Student: The target is a nucleotidyltransferase domain-containing protein from the TACK group, possibly just one domain of it. Its sequence is: MRRRSSNSVKIFYPRYDRDYIIETLKRKFKELGKKYNIKLAILFGSYATGKFTASSDIDILVVHDSKKRNLYRRLRIELNLMGIELHIYKINEYRRLKGRINKMIKGGVLLYSSDRL

The starting minibinder is: NKKKKEFYEKIIEYLKKMYLNGEDEEPLKKIVLRFMKILFPGFTEKDWEEFAKYPFEELIFILKQMVEKAFAQ

Where is the site?

Tutor: It spans the target's N7 to Y16 stretch and its N70 to I84 stretch, mixing greasy side chains with arginines. All structures and binding outcomes here are computed, not measured.

Student: With the binder edit E58->D, is binding tightened or loosened?

Tutor: Greatly tightened, by the prediction, so it is kept. Both acids, on binder helix 4, form a salt bridge with target R76, touch M82 and hydrogen-bond to G83's backbone. The shorter one may hold that arrangement more easily.

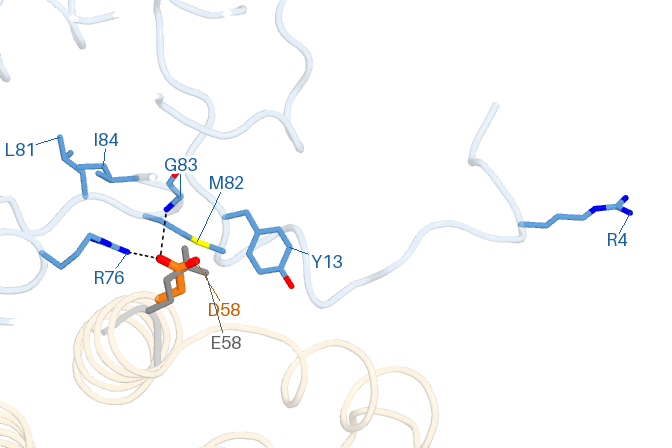
E58->D near target R76, M82 and G83, with the old side chain gray, the new orange and target residues blue. These views use one predicted model apiece and draw its polar contacts as dashes; the text goes by what most predictions agree on, which may be fewer bonds.

Student: Would Y19->K hurt the binder's grip?

Tutor: Yes, predicted binding falls sharply. Helix 1's tyrosine lies against target R73 and I77, while the lysine mutant cannot be placed reliably. Trading a ring for positive charge beside an arginine is plausibly costly.

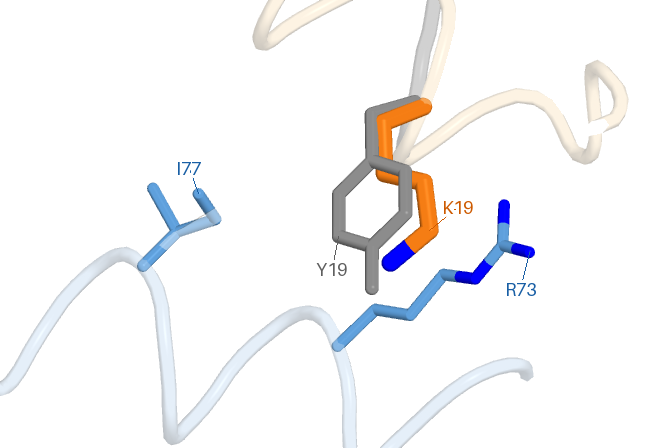
Y19->K, overlaid on the earlier pose, with target R73 and I77.

Student: True or false: against the best design so far, L20->V favors binding.

Tutor: True in the model, and it carries forward. Valine retains the backbone hydrogen bond to target N70 and contacts with R73, R74 and I77. Binder F56 also reaches I77, perhaps because less bulk allows closer seating.

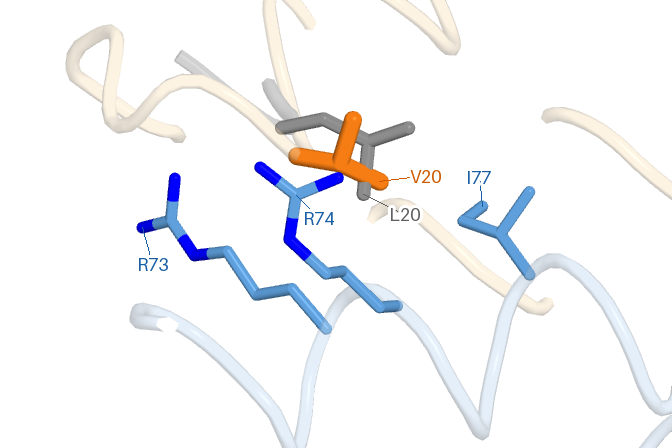
L20->V with target R73, R74 and I77.

Student: Does Y19->W/D47->E/K69->R weaken binding?

Tutor: Yes, greatly, as modelled. Tryptophan adds contact with target R76, glutamate pairs with R4, and arginine stays on F12, though binder F56 leaves I77. These contacts don't explain so large a drop.

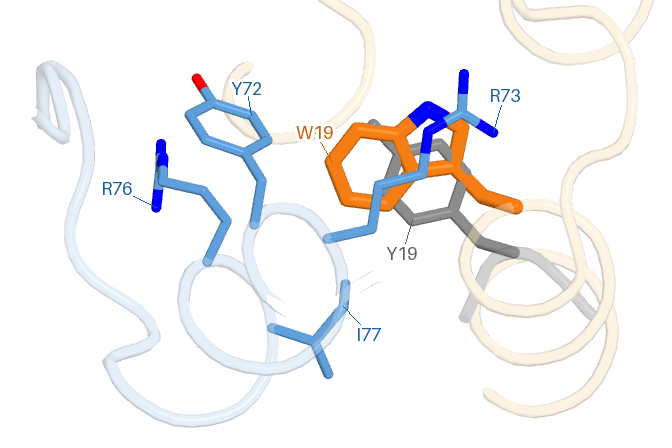
Y19->W with target R73, R76 and I77.

Student: Is binding tighter or looser with V20->Y/E23->L/G42->N?

Tutor: Much looser, it is predicted, with no trustworthy placement. Valine's spot beside target R74 may be cramped for a ring, but E23, whose backbone bonded to R73, changes too, as does a loop glycine away from the target.

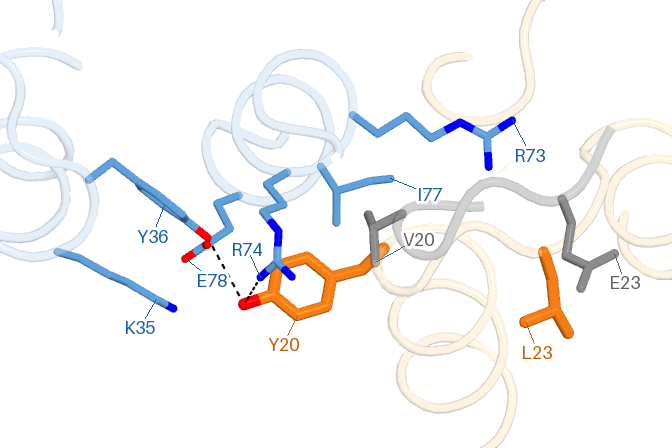
V20->Y/E23->L with target R73, R74 and I77.

Student: Would F40->Y/E57->A/F61->Y hurt the grip?

Tutor: No, it should improve it, and all three are kept. Binder position 40 stays on target F12 and 57 on R76, while 61 exchanges N80 for L81, still touching P14 and M82. No edit earns sole credit, but an acid at 57 seems dispensable.

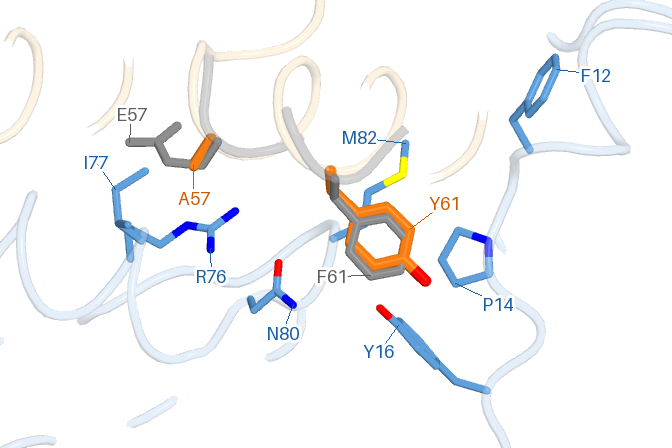
F61->Y/E57->A with target P14, R76, N80 and M82.

Student: True or false: F51->L/I62->V/K64->Q favors binding.

Tutor: True, as computed, making this the best design so far. Leucine on helix 3 adds target Y13 to its V9 contact, valine moves from F12 to Y13, and glutamine preserves the hydrogen bond to N80. Binder Q65 now meets F12. Smaller greasy side chains may accommodate Y13 better.

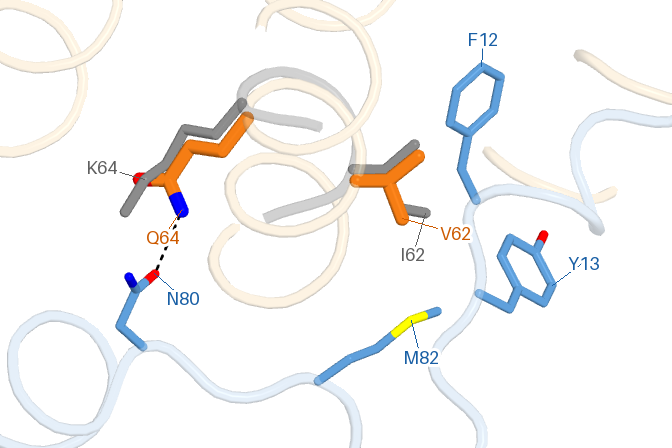
I62->V/K64->Q with target F12, Y13, N80 and M82.

Student: Does V20->N/Y61->I/V62->A weaken binding?

Tutor: Yes, in the prediction. The binder shifts, with position 20 losing target I77, 61 losing P14, and 62 leaving Y13 and M82 for F12. Together they probably remove too much greasy surface.

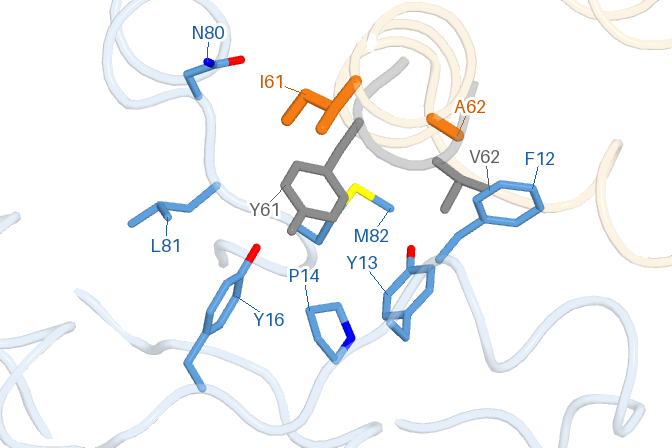
Y61->I/V62->A with target F12, Y13, P14 and M82.

Student: Does D58->Q tighten or loosen binding?

Tutor: It is expected to loosen it greatly. Glutamine still touches target M82 but loses both the R76 salt bridge and the G83 hydrogen bond. Since similarly sized glutamate made both, charge likely matters.

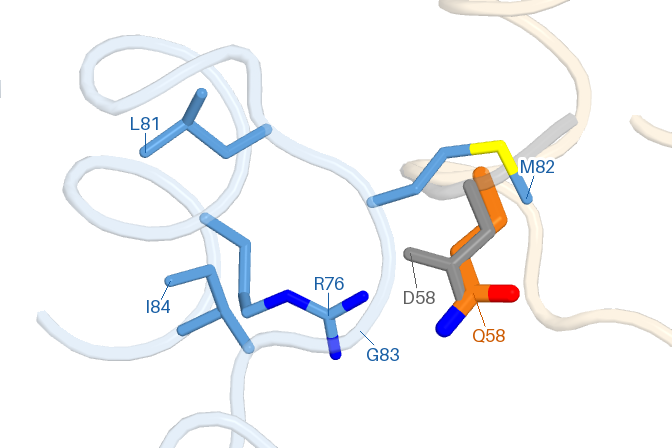
D58->Q with target R76, M82 and G83.

Student: Would V20->Y/V62->F/Q64->N hurt the grip?

Tutor: Yes, badly, the model suggests. Tyrosine gains target R73 but loses I77, and the shorter asparagine only grazes N80. Phenylalanine adds F12, yet binder L51 and Q65 lose their Y13 and F12 contacts, possibly through crowding.

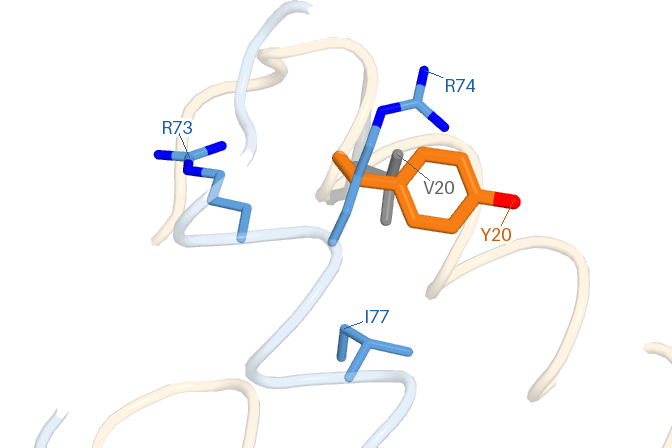
V20->Y with target R73, R74 and I77.

Student: True or false: Y19->I/E23->M/D58->P favors binding.

Tutor: False; predicted binding is far poorer, and no dependable complex emerges. The ring beside target R73 and the acid facing R76 both go, and proline may strain helix 4. Their shares can't be separated.

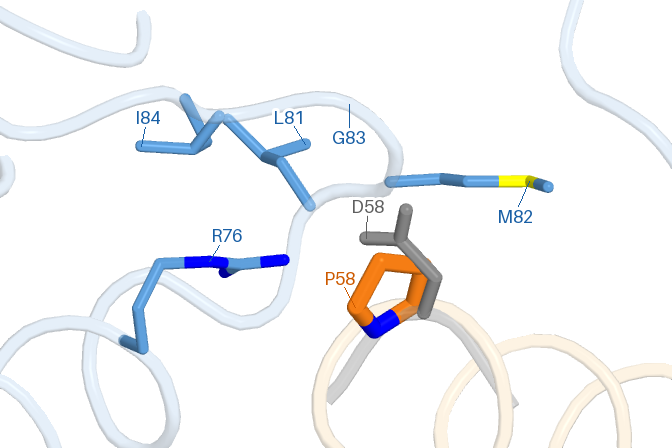
D58->P, overlaid on the earlier pose, with target R76, M82 and G83.

Student: Does Y40->W/W48->V/M66->I weaken binding?

Tutor: No, modelled binding looks about unchanged, and the edits aren't adopted. Position 40 gains target I11 and 66 gains V9, while 48 loses a marginal V9 contact. Binder F43 loses N7, S8 and F12, so the changes may cancel.

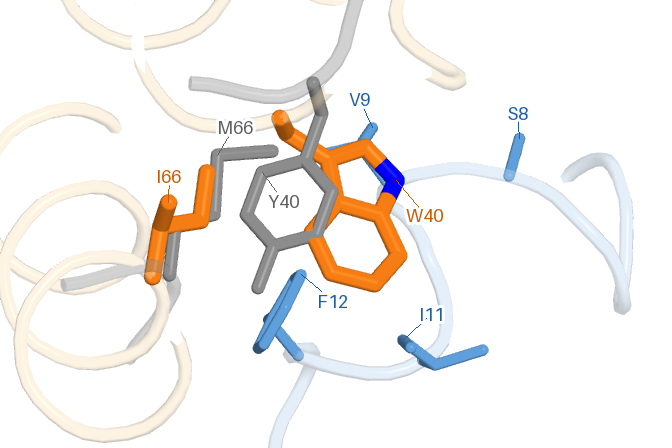
Y40->W/M66->I with target V9, I11 and F12.

Student: With K16->E/E25->V/Q65->Y, is binding tightened or loosened?

Tutor: Greatly loosened, by the computation. Position 16 still touches target I77 and 25 hardly meets R73, but 65 moves from F12 to I11. The binder shifts, and L51 and V62 lose Y13, which may contribute.

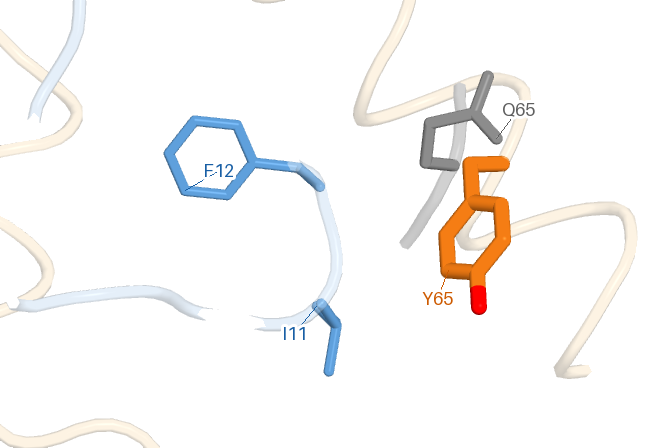
Q65->Y with target I11 and F12.

Student: Would E6->K/N21->D/K69->S hurt the grip?

Tutor: No, predicted binding holds roughly steady, so the best design so far stands. Binder position 6 makes no lasting contact, 21 just brushes target N70, and serine touches F12 as lysine did. These positions seem peripheral.

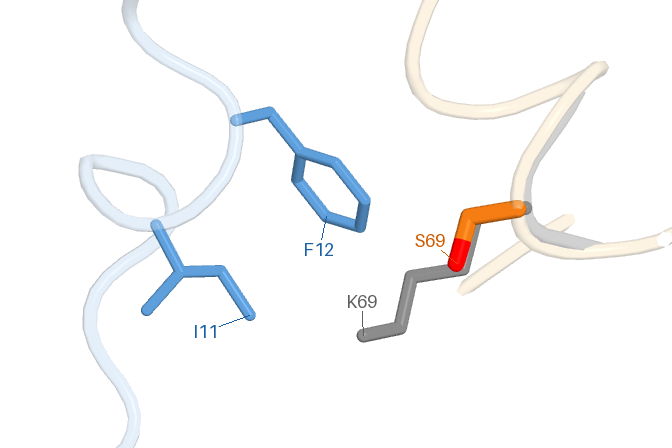
K69->S with target I11 and F12.

Student: True or false: F43->M/D58->A/M66->F favors binding.

Tutor: False; the model strongly disfavors it. The loop's F43 covers target N7, S8, V9 and F12, whereas methionine reaches only S8. Alanine forfeits the R76 and G83 bonds, and 66 stays on F12. Either loss could matter.

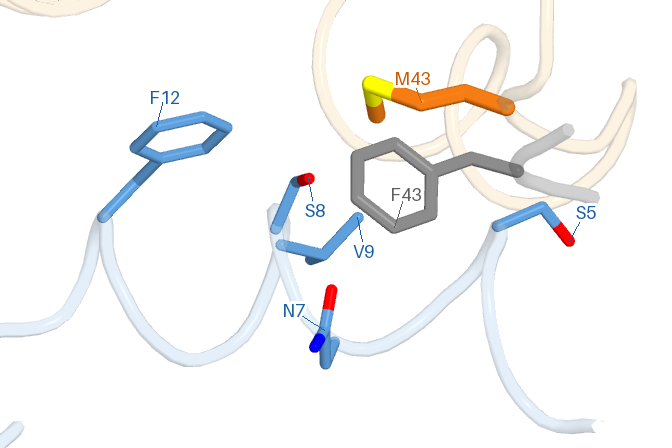
F43->M with target N7, S8, V9 and F12.

Student: Does V20->F/A57->L/Q65->K weaken binding?

Tutor: Yes, severely, as predicted. Phenylalanine loses target R74 and the N70 hydrogen bond, and lysine stays on F12. Leucine gains I77, but binder K16 and F56 lose it, suggesting that added bulk disturbs the fit.

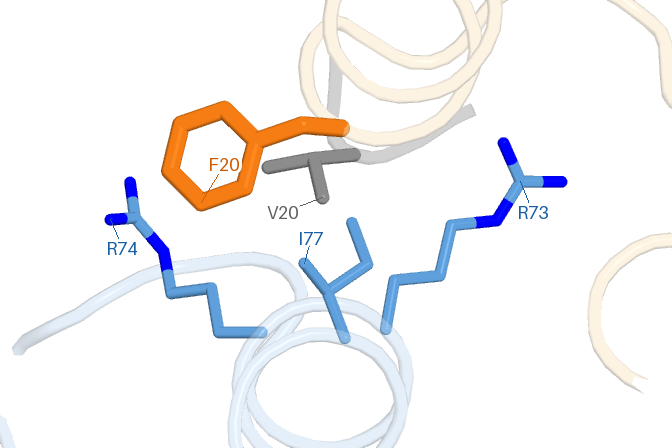
V20->F with target R73, R74 and I77.

Student: Is binding tighter or looser with Y40->F/D58->N/V62->P?

Tutor: Far looser, in the model. Position 40 leaves target F12, and proline swaps Y13 for F12, perhaps distorting helix 4. Asparagine keeps the G83 bond but offers R76 only a hydrogen bond, again consistent with charge mattering.

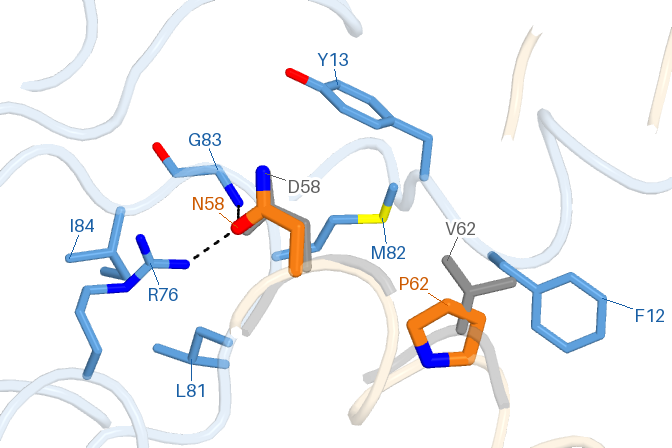
D58->N/V62->P with target Y13, R76, M82 and G83.

Student: Which design is best overall?

Tutor: The one carrying L20->V/F40->Y/F51->L/E57->A/E58->D/F61->Y/I62->V/K64->Q. It has a confidently modelled interface and is predicted to bind far better than the start: NKKKKEFYEKIIEYLKKMYVNGEDEEPLKKIVLRFMKILYPGFTEKDWEELAKYPFADLIYVLQQMVEKAFAQ

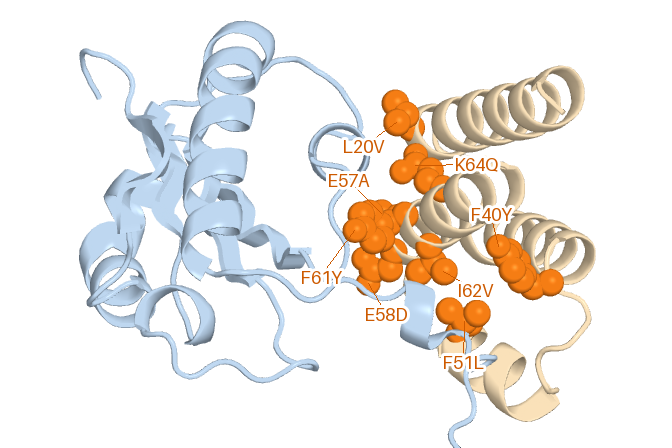
The final complex, target pale blue and binder pale orange, with changed side chains as orange spheres.

Student: What does this target want from a binder?

Tutor: The predictions favor an acid at binder position 58, preferably aspartate, facing target R76 and G83's backbone. They favor tyrosine at 19 and a compact greasy side chain at 20, against the target's R73 to I77 stretch.

With less certainty, since these were edited in groups, they favor rings at 40 and 43 over target F12, a ring at 61 against P14 and M82, modest greasy side chains at 51 and 62 around Y13, and a hydrogen-bond partner for N80 at 64.

They argue against lysine at 19 and losing the charge at 58. Rings at 20 and prolines in helix 4 also look worth avoiding, though they appear only alongside other edits.